Nanobody design against an Anaerostipes caccae Spo0A domain protein

The starting design is a 117-residue nanobody, modelled against a mostly helical patch of the sporulation initiation factor Spo0A C-terminal domain-containing protein from Anaerostipes caccae. All structures and binding effects described here are computed, and none is measured. Residues are numbered sequentially along each chain, without an antibody numbering scheme.

Target sequence: MIHINQLLNQTVSGTQHLDLSGKISKLLKQLGITPNLKGYLYLRQAIEIGVRDPSVFDGITKRLYPHIAEQNHTTSTSVERTIRHAIDTVWSKGNKELFWSITQTCTMERPTNSQFIIQLAEYFTEY

Starting nanobody: QVQLVESGGGLVQSGDSLRLSCTASGRSVSTDYMGWYRQAPGKRRELVADIFNPSSIYYADSVKGRFTISRDNTKDTVYLQMNSLKPEDTAVYYCNALDLETGEQYWGKGTQVTVSS

Backbone model:
């Protein structure tokens, strides 16, 4: 398994160490998610929240998305739609092979929004 | 900055079909996530279907297999083909555009769909 700290350090080029938010941001960009779109922001928030409090994963639609929506002055459905677009971008134009490598998934199929978020949060929790 | 105008609503019998249209003006919506919501009396507004492109389409479970969403970016128009209508589909249907860069949403004024038994 590729350690996320090693991957991020290779792409940052130097001795500067990123905090969790910065490490998540770097990985999302490497996956091909466009930083100027709201999906990048919402995914970073979702993954970081899940790392800090995994109990939110007991109700992603009922707990996680509403929390992100409140933080960003929008609706839960807007958050879900925007995250869905970002993940679709990974599978159409991005580096889905990197996702499989770091999460050790055996499937070639596009993950659900929940699977994507949970698997990346678990990865950052381990390392 | 974006104006959305729905058309095609009306009163129909159970089992009938309707086609809704929504045309955008003010700017191109070709890079927006377009969708249809509905709100029945006393109920919350719910997402019915949305589309970014033909490979990125969502349907609510209650309408899967009966409704088809499509869009024509050359006309800045989104369509909802509603087949096998049921009285439970009675609602005001609202067109929605979601700007993926700003997070802003734009709404039409809605079109009434009434399905009698």
């Amino acid at each position: 398994m590729i350690h996320i700290n090693q991957l991020l350090n290779q792409t940052v080029s130097g001795t500067q160490h990123l905090d969790l938010s910065g490490k998540i941001s770097k990985l999302l960009k490497q996956l091909g998610i466009t930083p100027n779109l709201k999906g990048y922001l919402y995914l970073r928030q979702a993954i970081e929240i899940g790392v800090r409090d995994p109990s939110v994963f007991d109700g992603i639609t009922k707990r996680l998305y509403p929390h992100i929506a409140e933080q960003n002055h929008t609706t839960s459905t807007s958050v879900e739609r925007t995250i869905r677009h970002a993940i679709d971008t990974v599978w159409s134009k991005g580096n889905k092979e990197l996702f499989w490598s770091i999460t050790q998934t055996c499937t070639m199929e596009r993950p659900t929004n929940s699977q994507f978020i949970i698997q990346l949060a678990e990865y950052f929790t381990e390392y | 900055q974006v104006q959305l105008v729905e058309s095609g609503g009306g009163l129909v019998q159970s089992g009938d079909s309707l086609r809704l249209s929504c045309t955008a003006s003010g700017r191109s919506v070709s890079t927006d996530y377009m969708g249809w919501y509905r709100q029945a009396p006393g109920k919350r507004r719910e997402l019915v279907a949305d589309i970014f492109n033909p490979s990125s389409i969502y349907y609510a479970d209650s309408v899967k297999g009966r409704f088809t969403i499509s869009r024509d970016n050359t006309k800045d128009t989104v369509y909802l083909q509603m087949n096998s209508l049921k009285p439970e589909d009675t609602a005001v249907y609202y067109c929605n555009a979601l700007d993926l860069e700003t997070g802003e949403q734009y709404w039409g004024k809605g079109t009434q769909v009434t399905v009698s038994s």

The nanobody gathers around target R81, which forms a salt bridge with binder D50, hydrogen bonds with Y33, Y37 and N96, and packs against L47 and L98. In CDR2, D50 and Y58 meet target R84, F52 rests on H85, and S56 hydrogen bonds to D88. In CDR3, L100 lies on target T82 and H85, while E101 reaches a loop at N36 and L37.

Round 1. With Q to E at position 105, the predicted strength of binding grows. This CDR3 glutamine only grazes target T74, T75, S78 and R81, whereas the glutamate hydrogen bonds to S78 and forms a salt bridge with R81. A negative charge on a side chain of the same length probably suits the arginine. E105 is carried forward.

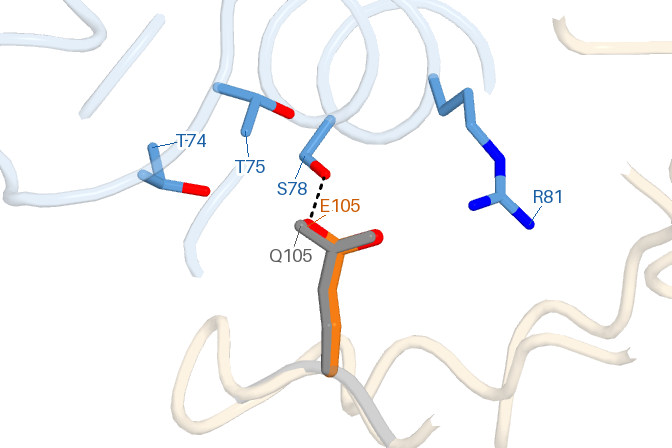
Q to E at position 105 near target T74, T75, S78 and R81, with the old side chain gray, the new one orange and target residues blue. Dashes in these pictures mark polar contacts in a single prediction; the text goes by what most predictions agree on, which may be fewer bonds.

Round 2. Together, G to M at position 35 and F to Q at position 52 push predicted binding sharply downward. G35 in CDR1 sits at the edge of target R81 and F52 packs on H85, but the variant has no reliable pose. Crowding near the arginine or loss of the aromatic ring could be responsible.

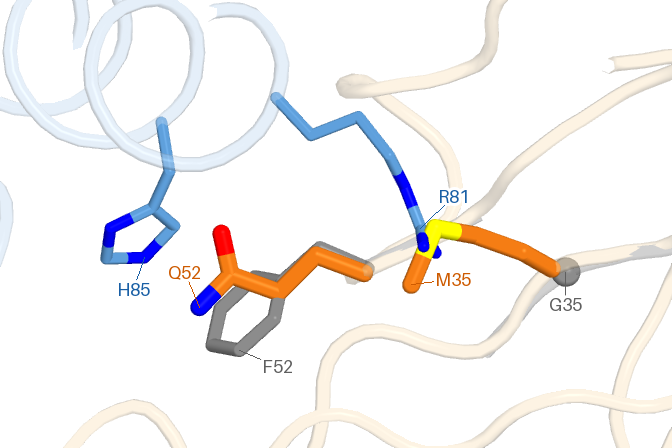
G to M at position 35 and F to Q at position 52, overlaid on the earlier pose, with target R81 and H85.

Round 3. In the modelled complex, the variant with L to R at position 100 binds far less favorably than the best design so far. The leucine packs on target T82 and H85 and shares a backbone hydrogen bond with K38. The arginine variant cannot be placed confidently, perhaps because it brings a long, positive side chain to an already basic surface.

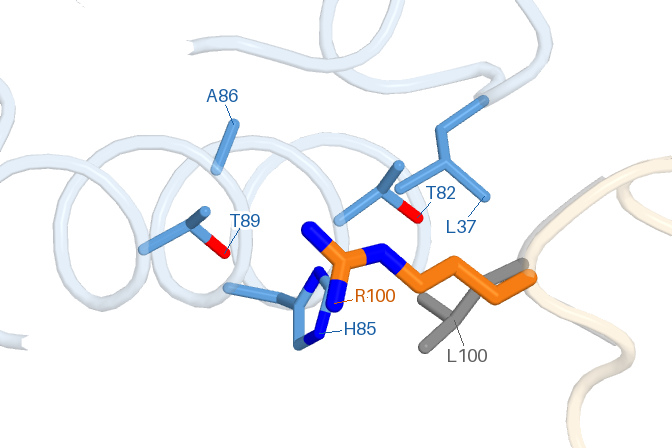
L to R at position 100, overlaid on the earlier pose, with target L37, T82, H85, A86 and T89.

Round 4. The substitution of F to N at position 52 greatly reduces predicted affinity. Asparagine still packs on target H85, and at target R81 binder Y33 gains packing while L47 loses it. A small polar amide probably covers the histidine less well than a phenyl ring does.

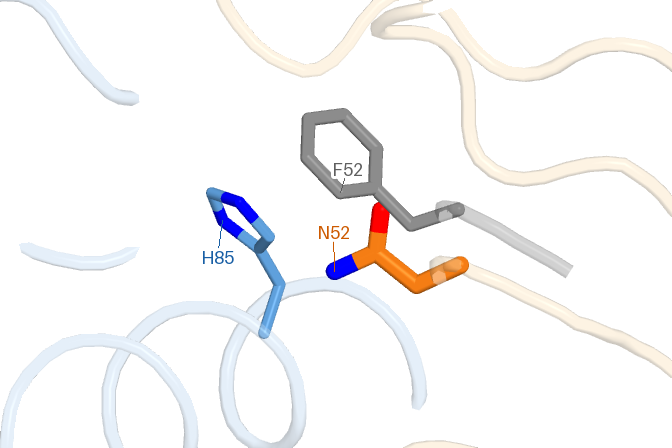
F to N at position 52 beside target H85.

Round 5. Changing M to Y at position 34 appears to boost binding in the model. Both residues only brush target R81, although neighboring binder Y33 packs on it in the variant. This position usually faces the nanobody core, so the tyrosine may act indirectly by adjusting CDR1. Y34 is kept.

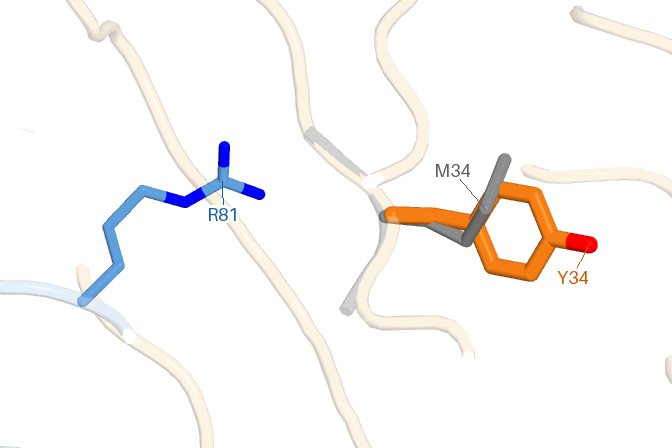
M to Y at position 34 near target R81.

Round 6. With E to D at position 105, predicted binding gets much worse. Aspartate keeps the salt bridge to target R81 but loses the hydrogen bond to S78. Being one carbon shorter, it seems unable to reach both partners, so charge alone is not enough here.

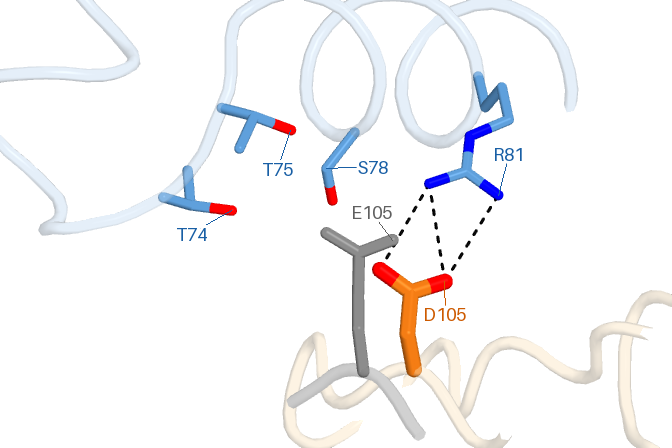
E to D at position 105 with target T74, T75, S78 and R81.

Round 7. For the variant with G to E at position 35 and T to W at position 102, computed binding strength shrinks markedly. The original residues make only glancing contact with target R81 and K38, respectively, and no dependable pose emerges for their replacements. Both add bulk, and either could be at fault.

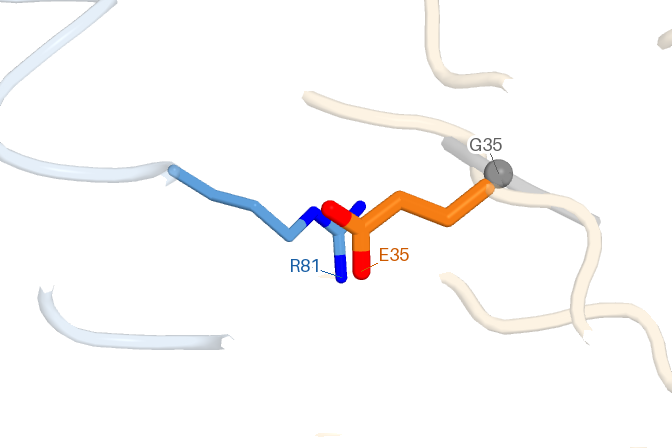
G to E at position 35, overlaid on the earlier pose, with target R81.

Round 8. Changing Y to I at position 58 drives predicted binding steeply downward. The tyrosine packs on target R84, while the isoleucine variant's placement is uncertain. A flat aromatic ring can lie along an arginine in a way that a branched aliphatic side chain probably cannot.

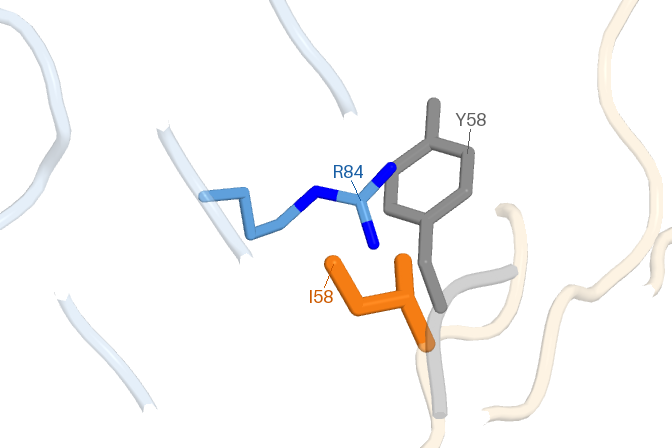
Y to I at position 58 beside target R84.

Round 9. The variant with D to H at position 50 is modelled to bind much less favorably than the best design so far. The aspartate forms salt bridges with both target R81 and R84, and the histidine variant finds no convincing pose. A larger, mostly neutral ring would leave both arginines without this charge partner.

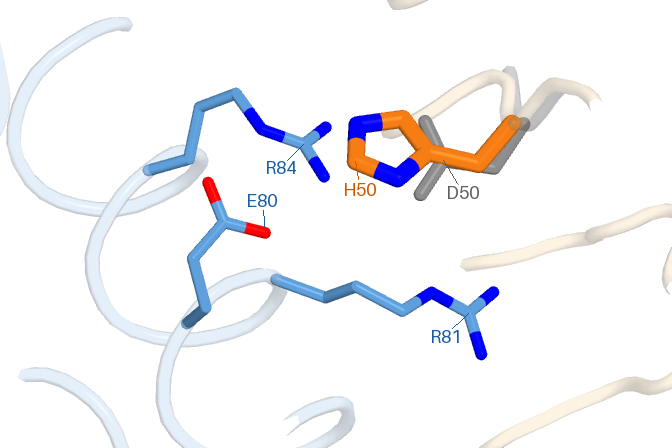
D to H at position 50, overlaid on the earlier pose, with target E80, R81 and R84.

Round 10. The substitutions F to N at position 52 and S to K at position 56 strongly reduce predicted affinity. N52 packs on target H85 and now hydrogen bonds to it. K56 replaces the serine's hydrogen bond to target D88 with packing, and no salt bridge forms. N52 alone is already costly in round 4, so the lysine's own effect is unclear.

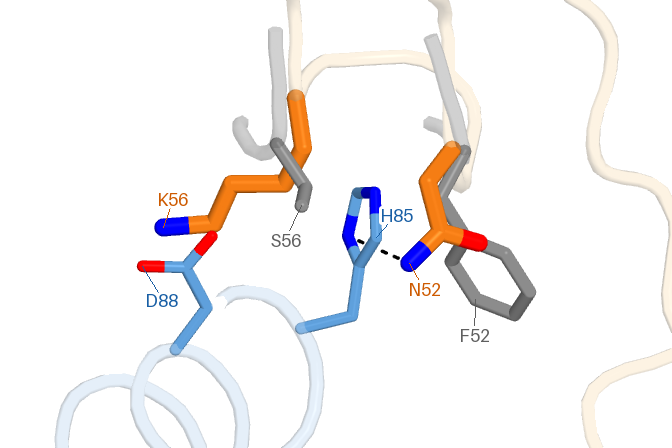
F to N at position 52 and S to K at position 56, with target H85 and D88.

Round 11. Combining D to V at position 50 with L to V at position 98 appears to compromise modelled binding severely. D50 pairs with both target arginines and L98 packs on R81, but the variant has no trustworthy pose. Losing the charge is a plausible cause, as in round 9, though the shorter side chain at 98 may contribute.

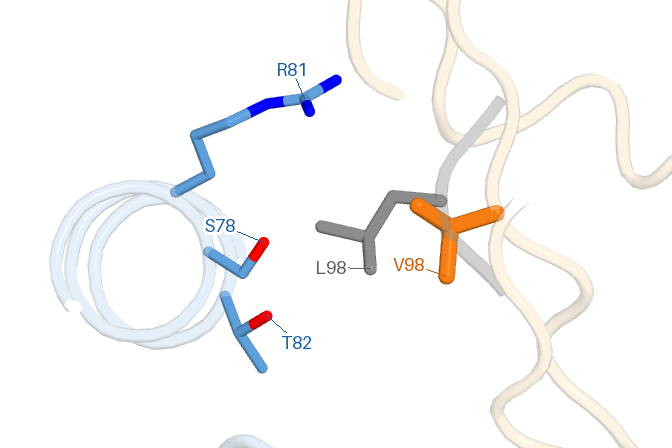
L to V at position 98, overlaid on the earlier pose, with target S78, R81 and T82.

Round 12. With Y to L at position 33 and E to M at position 101, predicted binding gets better. L33 keeps the packing on target R81 but gives up the hydrogen bond to R84. M101 likewise keeps the packing on target L37 and loses the bond to N36, while binder S56 gains packing on D88. Nonpolar side chains may suit these spots, but neither substitution can be credited separately. Both are carried forward.

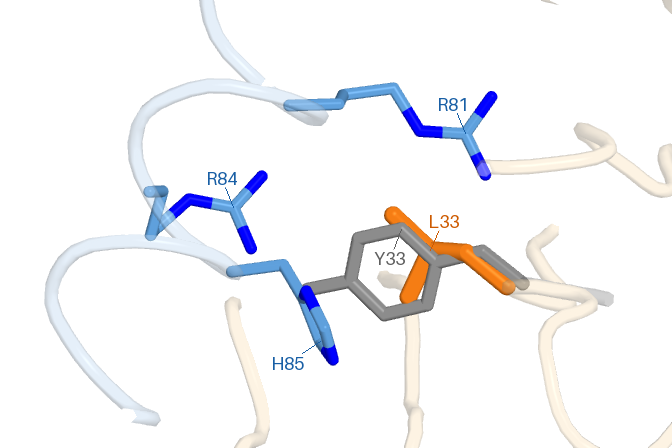
Y to L at position 33 with target R81, R84 and H85.

Round 13. For D to P at position 50, the expected strength of binding falls heavily. No pose is well supported. Proline cannot replace the salt bridges to target R81 and R84, and it may also distort the binder's strand.

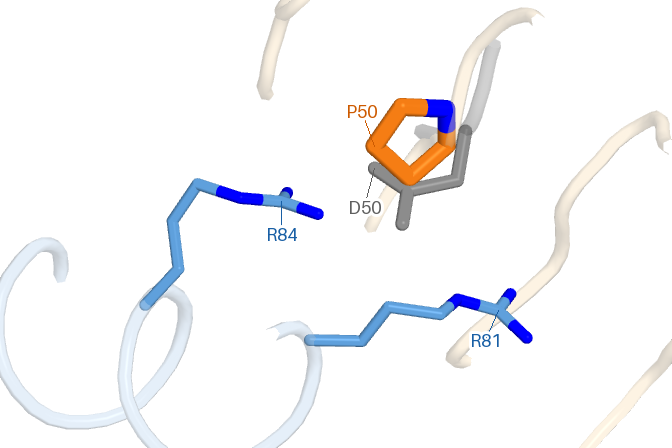
D to P at position 50, overlaid on the earlier pose, with target R81 and R84.

Round 14. Pairing L to F at position 33 with N to L at position 96 sends predicted binding far downward. L33 packs on target R81 and N96 hydrogen bonds to it, while the variant's contacts are uncertain. Since position 33 accommodates tyrosine in earlier designs, the loss of N96's polar group is the likelier cause, though it is not tested alone.

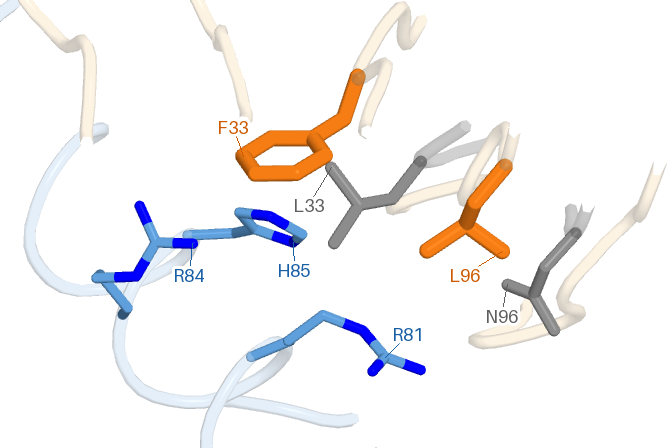
L to F at position 33 and N to L at position 96, with target R81, R84 and H85.

Round 15. The variant with T to G at position 102 is computed to bind about as favorably as the best design so far. Either residue only skims target K38, which suggests that the threonine side chain contributes little. T102 stays.

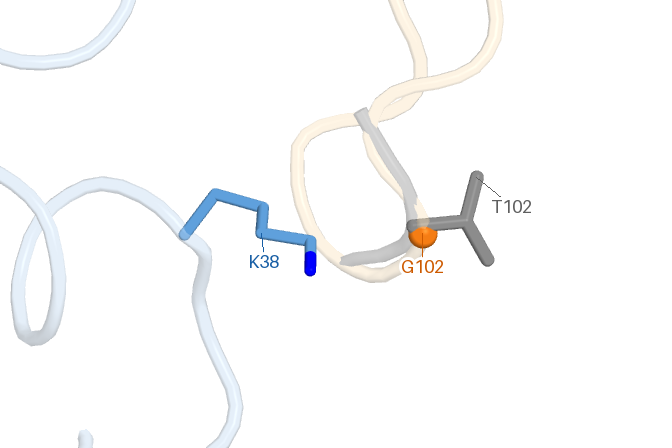
T to G at position 102 near target K38.

Round 16. The substitutions G to N at position 35 and M to W at position 101 greatly lower predicted affinity. G35 lies just beside target R81 and M101 packs on L37, but the variant does not settle into a credible pose. Every replacement of G35 fares this way, hinting at limited room, yet each comes with a second substitution.

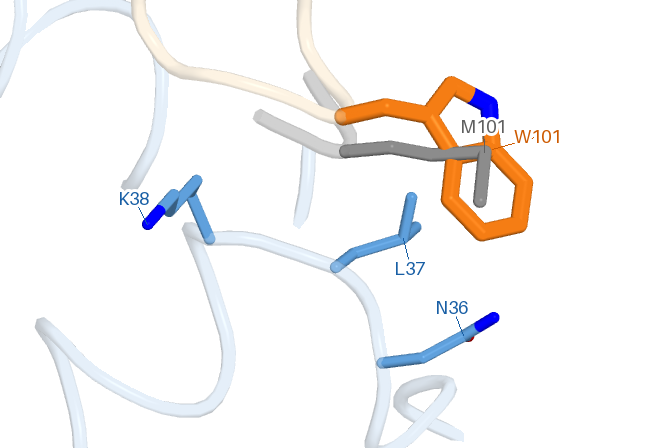
M to W at position 101, overlaid on the earlier pose, with target N36, L37 and K38.

The best design overall comes from round 12 and carries L33, Y34, M101 and E105. It is predicted to bind far better than the start, and its interface is modelled with confidence.

Final nanobody: QVQLVESGGGLVQSGDSLRLSCTASGRSVSTDLYGWYRQAPGKRRELVADIFNPSSIYYADSVKGRFTISRDNTKDTVYLQMNSLKPEDTAVYYCNALDLMTGEEYWGKGTQVTVSS

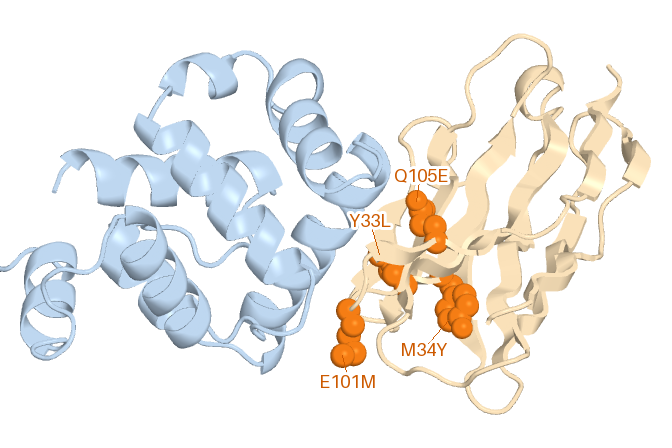
The final complex, with the target pale blue, the binder pale orange and side chains that differ from the start as orange spheres.

The predictions favor a binder built around target R81 and R84. It has aspartate at position 50 to pair with both, and glutamate at 105, long enough to reach R81 and S78. Binder Y37 and N96 supply further hydrogen bonds to R81, with L33, L47 and L98 packing against it. Aromatic rings are favored at 52, on target H85, and at 58, on R84. The best design also places leucine at 100 against target T82 and H85, methionine at 101 against L37, and serine at 56 against D88, with tyrosine at 34 in a probably indirect role.

The predictions argue against removing the charge at 50, shortening the acid at 105, replacing the rings at 52 and 58, or putting arginine at 100. Glycine remains the cautious choice at 35, although the evidence there comes only from paired substitutions.